# Substitutions in a nanobody against a YCII-related domain-containing protein

The target was a YCII-related domain-containing protein from the Terrabacteria group.

Target sequence: MEYLYRLTLIKRLLKEENWTKADEKIVTDHFHHLKSWTEEGKVVMAGRTTNEDASQFGIVIFYATNAQEAEHMMNEDPAIKKGIMKGELFPFKIALQG

Starting nanobody, numbered sequentially along the chain: QVQLQESGGGLVQAGGSLRVSCAASGRGFFIDDAAWFRQAPGKEREFLAAMSLGGRASYGDSVRGRFTISRDYAKNSVDLQLDGLRPEDTAVYYCAAEISRGLVSPGGSKIYWGQGTQVTVSS

Computed backbone of the complex, before any changes:
């Protein structure tokens, strides 16, 4: 079953001067976590919008057996778990894929 | 402070191979789209190859089939394998890349250039 979660940064991190070394480690762990899931076939794709304003967001399209597992998987994302990003989960359907 | 740095240049005999690497410094920064260029003395900078963040590669006509671009996510690098080198490949090799915070990057991404790495091919 396909699911999507949308990622947004917390307000503090919208300004580069507010990033701490701990934040930087978390975003690095987040990227490698999603890369690992992509290699395992759990994630179909991950990406972001390229607008530069505060409305920018990321997406993760992935497989889960049900909505409860999908929410658990979303909350395992290091960026969500450690609170530098907010996630919003949606049931999803892949209509076309290149 | 984030920087791009090229490495792997050197002196090699014609027909030989080198691997040049372009790495971003700085924890929490990632190479997005990247490209390799070269410039010989008195010549204009020449596009060689590009690699998108998603892994799509493209090549300039003069190097297609001889050079291979690749990405190493663990090293946060974009590398160029230079095979079948000829004396006319002698140049300074530069990388340029967009660097961002990854899946969410406030303020977008910025283009950086490295300082270059010298490749010299002897006849």
């Amino acid at each position: 079953m396909e699911y999507l979660y949308r990622l947004t940064l917390i307000k503090r991190l919208l300004k580069e001067e507010n990033w701490t070394k701990a934040d930087e480690k978390i975003v690095t762990d987040h990227f490698h976590h999603l890369k690992s899931w992509t290699e395992e076939g759990k994630v179909v794709m991950a990406g972001r919008t390229t607008n530069e304003d505060a409305s920018q967001f990321g997406i993760v399209i992935f497989y889960a057996t049900n909505a409860q597992e999908a929410e658990h998987m979303m909350n395992e994302d290091p960026a969500i778990k450690k609170g530098i990003m907010k996630g919003e989960l949606f049931p999803f359907k892949i209509a076309l894929q290149g | 402070q984030v920087q791009l740095q090229e490495s792997g240049g050197g002196l090699v005999q014609a027909g030989g191979s080198l691997r040049v690497s372009c790495a971003a410094s700085g924890r929490g920064f990632f190479i997005d789209d990247a490209a390799w260029f070269r410039q010989a003395p008195g010549k204009e900078r020449e596009f060689l190859a590009a690699m998108s963040l998603g892994g799509r590669a493209s090549y300039g006509d003069s190097v297609r089939g001889r050079f291979t671009i690749s990405r190493d996510y663990a090293k946060n690098s974009v590398d160029l394998q230079l095979d079948g080198l000829r004396p006319e490949d002698t140049a300074v090799y530069y990388c340029a890349a967009e660097i961002s915070r990854g899946l969410v990057s406030p303020g977008g991404s910025k283009i950086y250039w490295g300082q270059g790495t010298q490749v010299t091919v002897s006849s």

Binding was never measured; all structures and outcomes were computational predictions.

## Trial 1

Binder Gly28 in CDR1, whose backbone hydrogen-bonded to target Thr28, was changed to Phe. For this variant, binding was predicted to be worse than for the starting design, which remained the running best. No reliable complex emerged, but a bulky ring may have fitted poorly so close to the target helix.

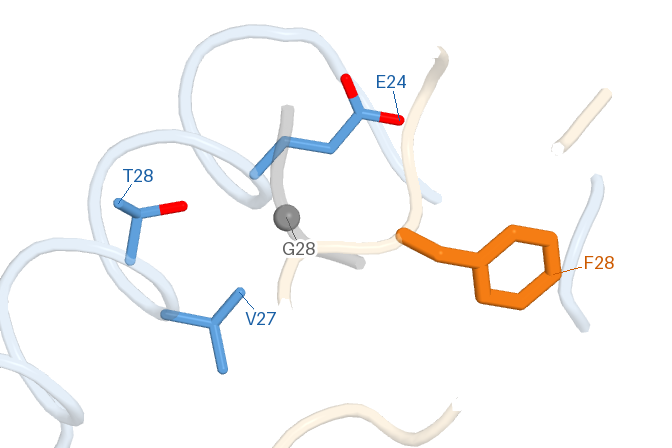
Gly28 to Phe overlaid on the earlier pose, with the old residue in gray, the new in orange, and target Glu24, Val27 and Thr28 in blue. The close-ups each come from a single predicted structure, whose polar contacts are dashed; the text counts only contacts that most of the models share.

## Trial 2

The binder substitutions were Phe29 to Asn, Leu103 to Asn and Val104 to Glu. Phe29 had grazed target Glu16; in CDR3, Leu103 had rested against target Phe31, Leu34 and Ala46, and Val104 against Leu7, Leu9 and Met85. Once these were introduced, the nanobody became a far weaker predicted binder. Its placement was uncertain, though polar side chains probably suited these hydrophobic surfaces badly.

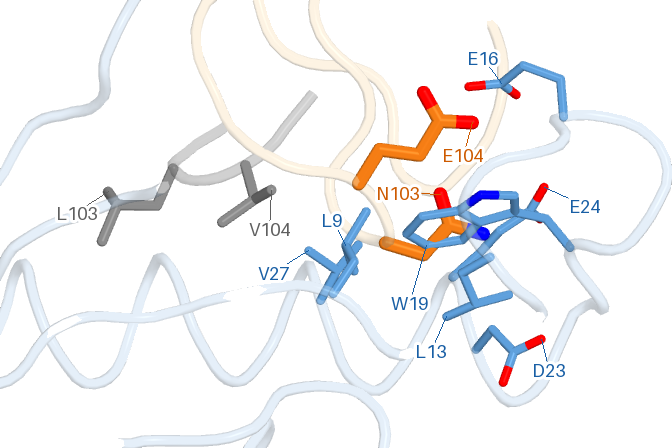
Val104 to Glu and Leu103 to Asn on the earlier pose, with target Leu9, Trp19 and Val27.

## Trial 3

This trial combined Gly102 to Arg, Leu103 to Phe and Pro106 to Asp in CDR3. The Gly102 backbone had hydrogen-bonded to target Arg48, Leu103 had occupied the patch around target Leu34, and Pro106 had touched target Leu9 and Leu14. Computed scoring placed the variant far below the running best. No dependable model resulted; repulsion from Arg48, crowding and loss of proline's rigidity were all possible causes.

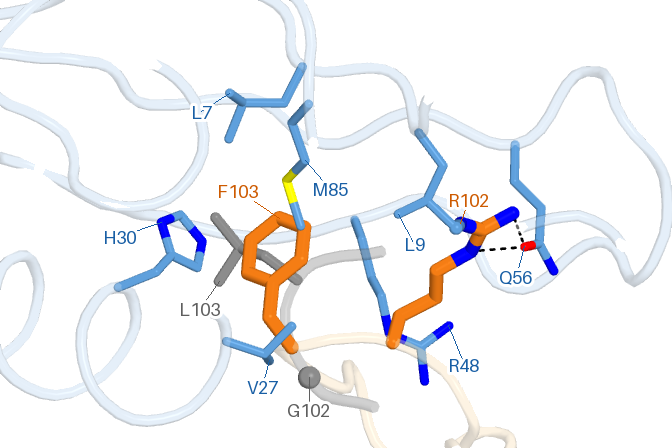
Leu103 to Phe and Gly102 to Arg, with target Leu7, His30 and Arg48.

## Trial 4

Binder Arg101 was changed to Phe and Val104 to Trp. Arg101 had formed salt bridges with target Glu16 and Glu24 and lain against Trp19, while Val104 had met target Leu7, Leu9 and Met85. The variant was compared with the running best, and its predicted binding was judged worse. Its geometry was unresolved, but Phe could not form salt bridges, and Trp may have been too large for the valine site.

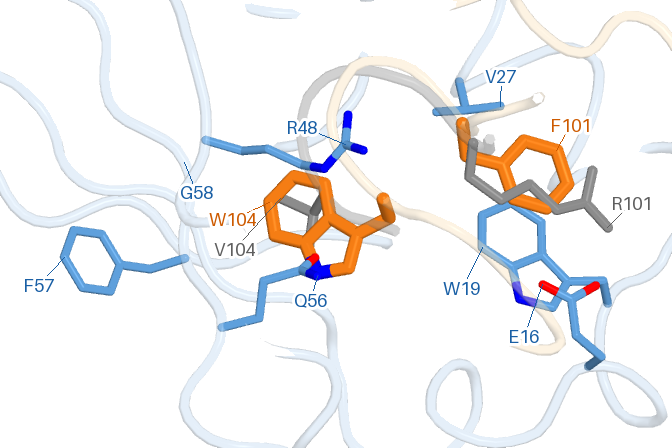
Val104 to Trp and Arg101 to Phe on the earlier pose, with target Glu16, Trp19 and Phe57.

## Trial 5

In CDR3, Gly107 was changed to Tyr and Gly108 to Thr. Gly107 had shared a backbone-to-backbone hydrogen bond with target Glu52, and Gly108 had brushed target Glu52 and Gln56. Modelled in complex with the target, the variant was seemingly a stronger binder, and it became the running best.

Tyr107 lay against target Leu14, Glu52, Asp53 and Ala54 and hydrogen-bonded to the Ala54 backbone, whereas Thr108 only skimmed Glu52. Binder Val104 gained contact with target Thr8, and binder Ser105 lost its packing against target Arg48. The added aromatic surface or a less flexible loop may have helped, but neither substitution was tested alone.

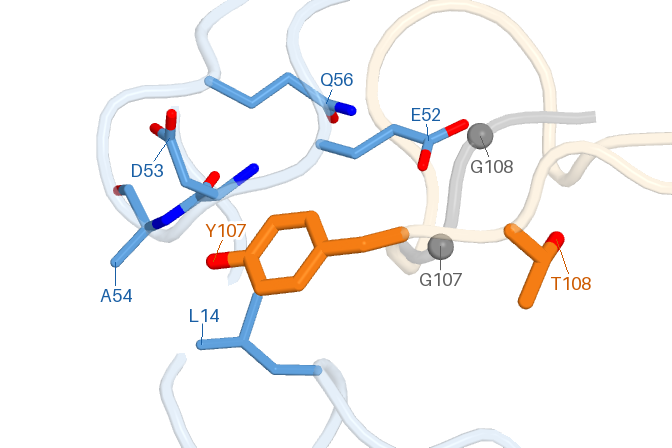
Gly107 to Tyr and Gly108 to Thr, with target Leu14, Glu52, Asp53 and Ala54.

## Trial 6

Binder Leu103, now contacting target His30, Leu34, Ala46 and Gly47, was changed to Arg. The substitution was evaluated for its effect on binding, and the prediction was strongly unfavorable. The complex could not be modelled with confidence; burying a charge in this largely nonpolar pocket was the likely cost.

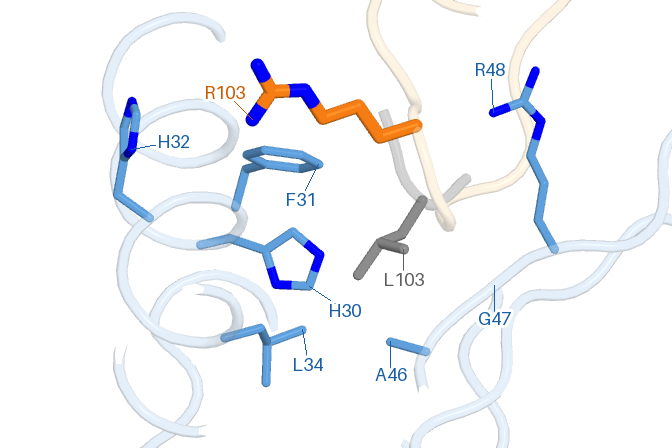
Leu103 to Arg on the earlier pose, with target His30, Leu34, Ala46 and Arg48.

## Trial 7

Binder Leu103, in the same pocket, was changed to Ile. For this variant, the interface was predicted to bind better, making it the running best. Ile103 kept target Leu34, Ala46 and Gly47 and exchanged His30 for Phe31, while binder Val104 lost target Thr8. Since the two isomers are similarly hydrophobic, the gain probably came from shape, with Ile branching closer to the backbone.

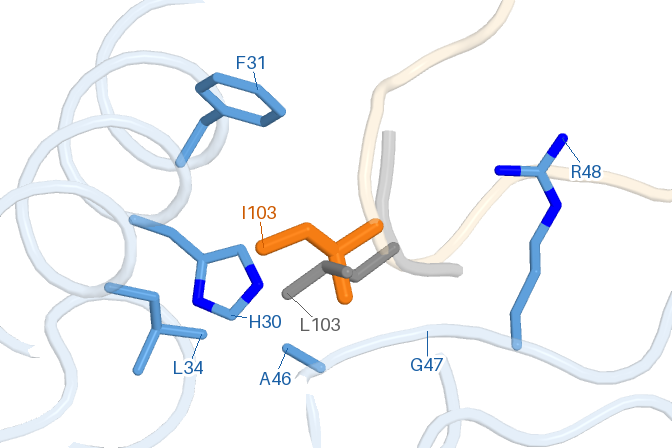
Leu103 to Ile, with target His30, Phe31, Leu34 and Ala46.

## Trial 8

The binder substitutions were Phe30 to Ile, Ser52 to Thr and Tyr107 back to Gly. Phe30 had touched target Thr28 and Phe31, Ser52 in CDR2 had no stable contact, and Tyr107 by now touched only target Glu52. Once these were introduced, the nanobody became a tighter predicted binder and the new running best.

Ile30 retained target Phe31, Thr52 still lacked a steady partner, and Gly107 again hydrogen-bonded through its backbone to target Glu52. Binder Arg27 gained target Glu24, while binder Arg101 lost its salt bridge to that residue and reached Val27. Binder Ile103 gained target His30 but lost Ala46 and Gly47. Restored backbone bonding may have outweighed the tyrosine's remaining contact, although the individual contributions could not be separated.

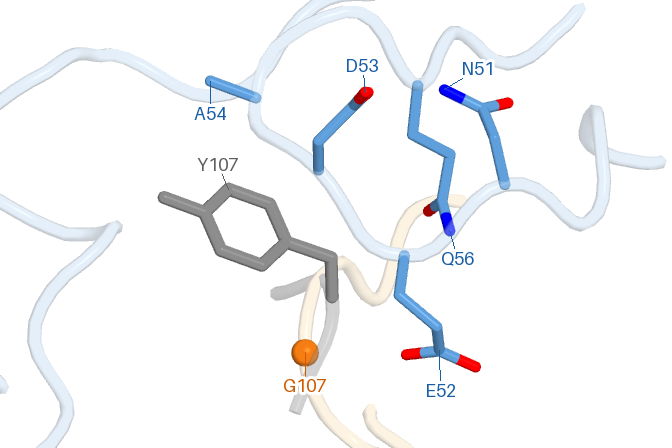
Tyr107 to Gly, with target Asn51, Glu52 and Asp53.

## Trial 9

Binder Phe29, marginally in contact with target Glu16, was changed to Tyr, and binder Ile103, against target His30, Phe31 and Leu34, to Leu. Computed scoring put the pair far below the running best.

Tyr29 hydrogen-bonded to Glu16, and Leu103 reached target Leu7 and Ala46 but left Phe31. Binder Gly107 and Thr108 lost their backbone hydrogen bonds to target Glu52. The new bond apparently did not compensate for these changes along CDR3.

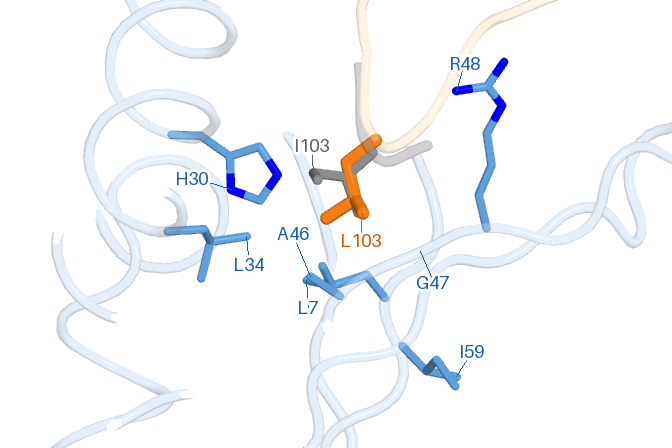
Ile103 to Leu, with target Leu7, His30, Leu34 and Ala46.

## Trial 10

Binder Arg101 was changed to Trp and Val104 to Lys. Arg101 had paired with target Glu16 and touched Trp19 and Val27; Val104 had contacted target Leu7 and Met85. Against the running best, predicted binding was judged far worse. No trustworthy arrangement was found, but removing a salt bridge and placing a charge in a hydrophobic site could both have contributed.

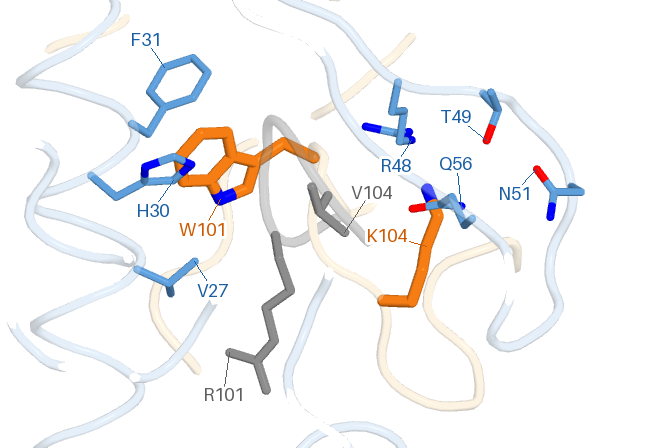
Val104 to Lys and Arg101 to Trp on the earlier pose, with target Val27, Phe31 and Arg48.

## Trial 11

The binder substitutions were Phe29 to Tyr, Ile30 to Thr and Ile103 to Phe. Phe29 had skimmed target Glu16, and both isoleucines had contacted target Phe31, with Ile103 also meeting His30 and Leu34. Modelled with the target, the variant was seemingly a far weaker binder. Its position was uncertain, though a more polar residue at 30 and a larger one at 103 may have disrupted packing around Phe31.

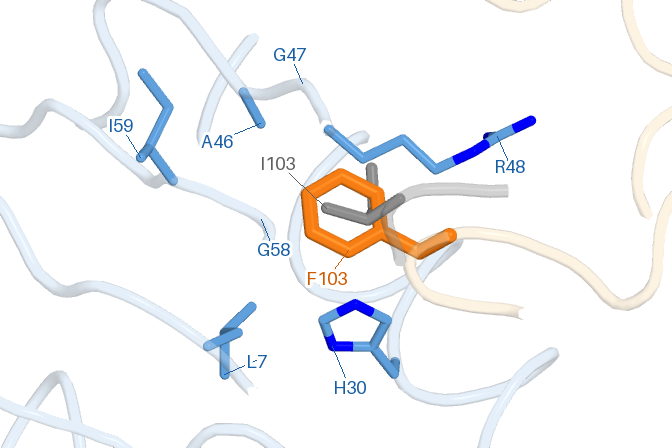
Ile103 to Phe, with target Leu7, His30 and Ala46.

## Trial 12

Binder Arg27 in CDR1, which lay against target Glu24, was changed to Tyr. Its effect on binding was evaluated, and the prediction was unfavorable. Tyr27 kept that contact and binder Arg101 regained its Glu24 salt bridge, but binder Gly107 and Thr108 lost some backbone bonding to target Glu52. Removing a positive charge near Glu24 may have mattered; the local contacts did not explain the distant losses.

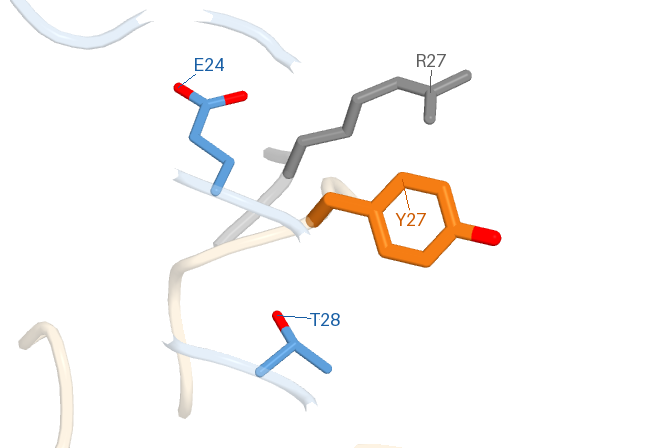
Arg27 to Tyr, with target Glu24 and Thr28.

## Trial 13

This trial combined binder Phe29 to Arg, Asp32 to Lys and Ser105 to Asn. Phe29 had grazed target Glu16, Asp32 had formed a salt bridge with target Arg48, and Ser105 had touched Arg48 and hydrogen-bonded through its backbone to target Gln56. For this variant, binding was predicted to be far worse. No reliable structure was obtained, but charge reversal opposite Arg48 was a plausible contributor.

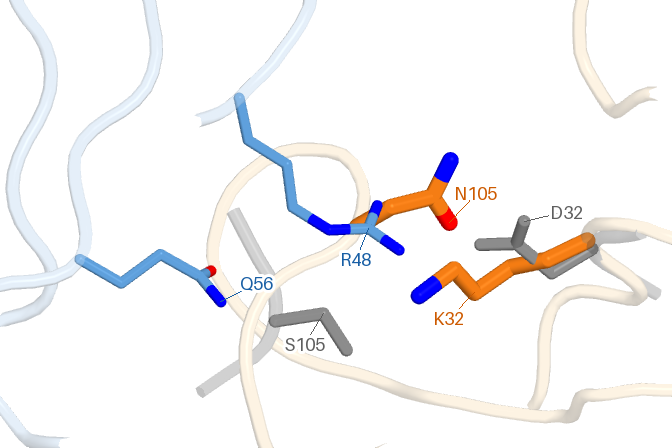
Ser105 to Asn and Asp32 to Lys on the earlier pose, with target Arg48 and Gln56.

## Trial 14

Binder Arg27, beside target Glu24, was changed to Thr, and binder Gly107, hydrogen-bonded to target Glu52, to Asp. Once both were introduced, the nanobody became a far weaker predicted binder. The binding mode was unresolved; Asp may have repelled Glu52 or strained the loop, and Thr removed a potentially useful charge.

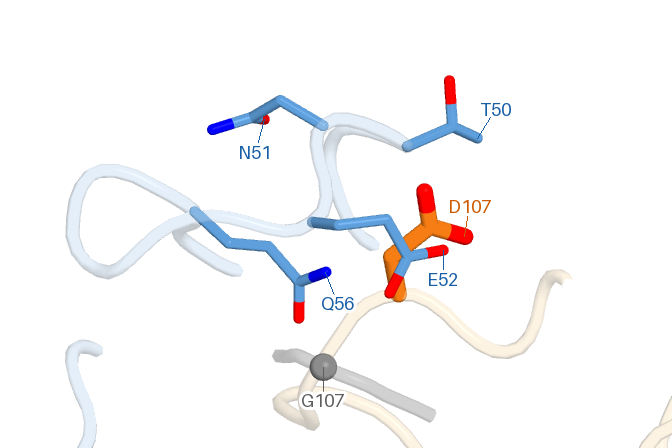
Gly107 to Asp on the earlier pose, with target Asn51, Glu52 and Gln56.

## Trial 15

The binder substitutions were Ile30 to Leu, Arg101 to Lys and Gly102 to Asp. Ile30 had touched target Phe31, Arg101 had engaged target Glu16, Trp19 and Val27, and the Gly102 backbone had bonded to target Arg48. Computed scoring placed the variant far below the running best. Without a confident model the cause stayed open, though position 102 may have lacked room for a side chain, and Lys lacks arginine's flat guanidinium group.

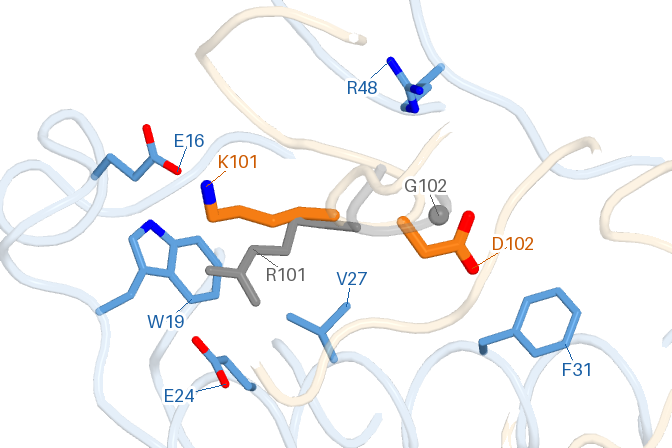
Arg101 to Lys and Gly102 to Asp, with target Glu16, Trp19 and Arg48.

## Trial 16

Binder Ile30 and Ile103 were each changed to Phe, and Val104 to Thr. The isoleucines had shared target Phe31, Ile103 had also met target His30 and Leu34, and Val104 had touched target Leu7 and Met85. Compared with the running best, predicted binding was judged far worse.

The nanobody shifted on the target. Phe30 added target Val27 and Thr28, but Phe103 kept only Phe31, and Thr104 only Leu7. Binder Arg101 lost target Val27, and binder Ser105 lost target Arg48 and Gln56, suggesting that CDR3 had been partly unseated.

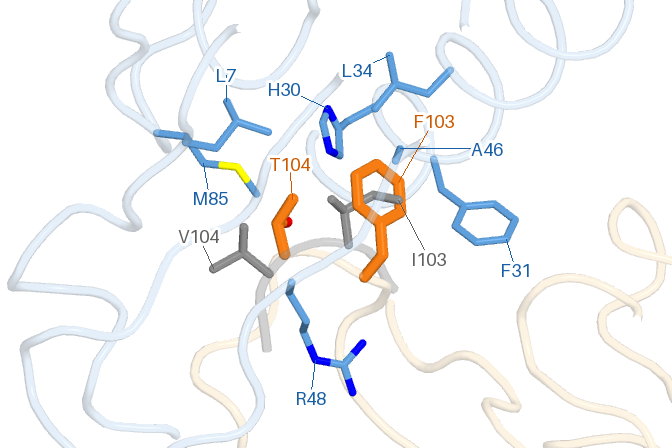
Val104 to Thr and Ile103 to Phe, with target Leu7, Phe31, Leu34 and Met85.

## The overall best design and what the predictions favored

The overall best design came from trial 8 and was predicted to bind far better than the start, with a confidently modelled interface. It carried Phe30 to Ile, Ser52 to Thr, Leu103 to Ile and Gly108 to Thr.

Final sequence: QVQLQESGGGLVQAGGSLRVSCAASGRGFIIDDAAWFRQAPGKEREFLAAMTLGGRASYGDSVRGRFTISRDYAKNSVDLQLDGLRPEDTAVYYCAAEISRGIVSPGTSKIYWGQGTQVTVSS

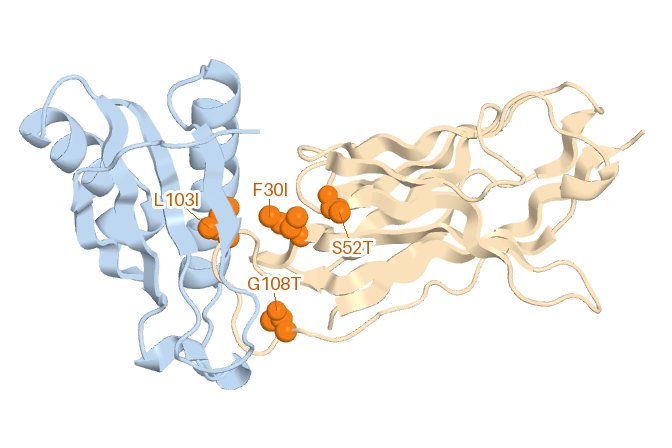
The final complex, with the target in pale blue, the binder in pale orange and side chains differing from the start as orange spheres.

The predictions favored compact hydrophobic side chains at the center of CDR3: Ile103 against target His30, Phe31 and Leu34, and Val104 against target Leu7 and Met85. Binder Ile30, Leu53 and Tyr73 also gathered around target Phe31, and binder Pro106 covered target Leu9 and Leu14.

Around this core, they favored complementary charges, with binder Asp32 facing target Arg48, Arg101 facing target Glu16, and Arg27 near target Glu24. The CDR3 backbone supplied further hydrogen bonds, from Gly102 to target Arg48, Ser105 to target Gln56, and Gly107, Thr108 and Ser109 to target Glu52. Both Gly and Tyr at 107 appeared in improved designs.

Single substitutions argued against Arg at binder position 103, Phe at 28 and Tyr at 27. Evidence from combinations was less specific, but it disfavored Phe or Asn at 103, polar or bulky residues at 104, Lys at 32, Asp at 107, and replacement of Arg101 or Gly102.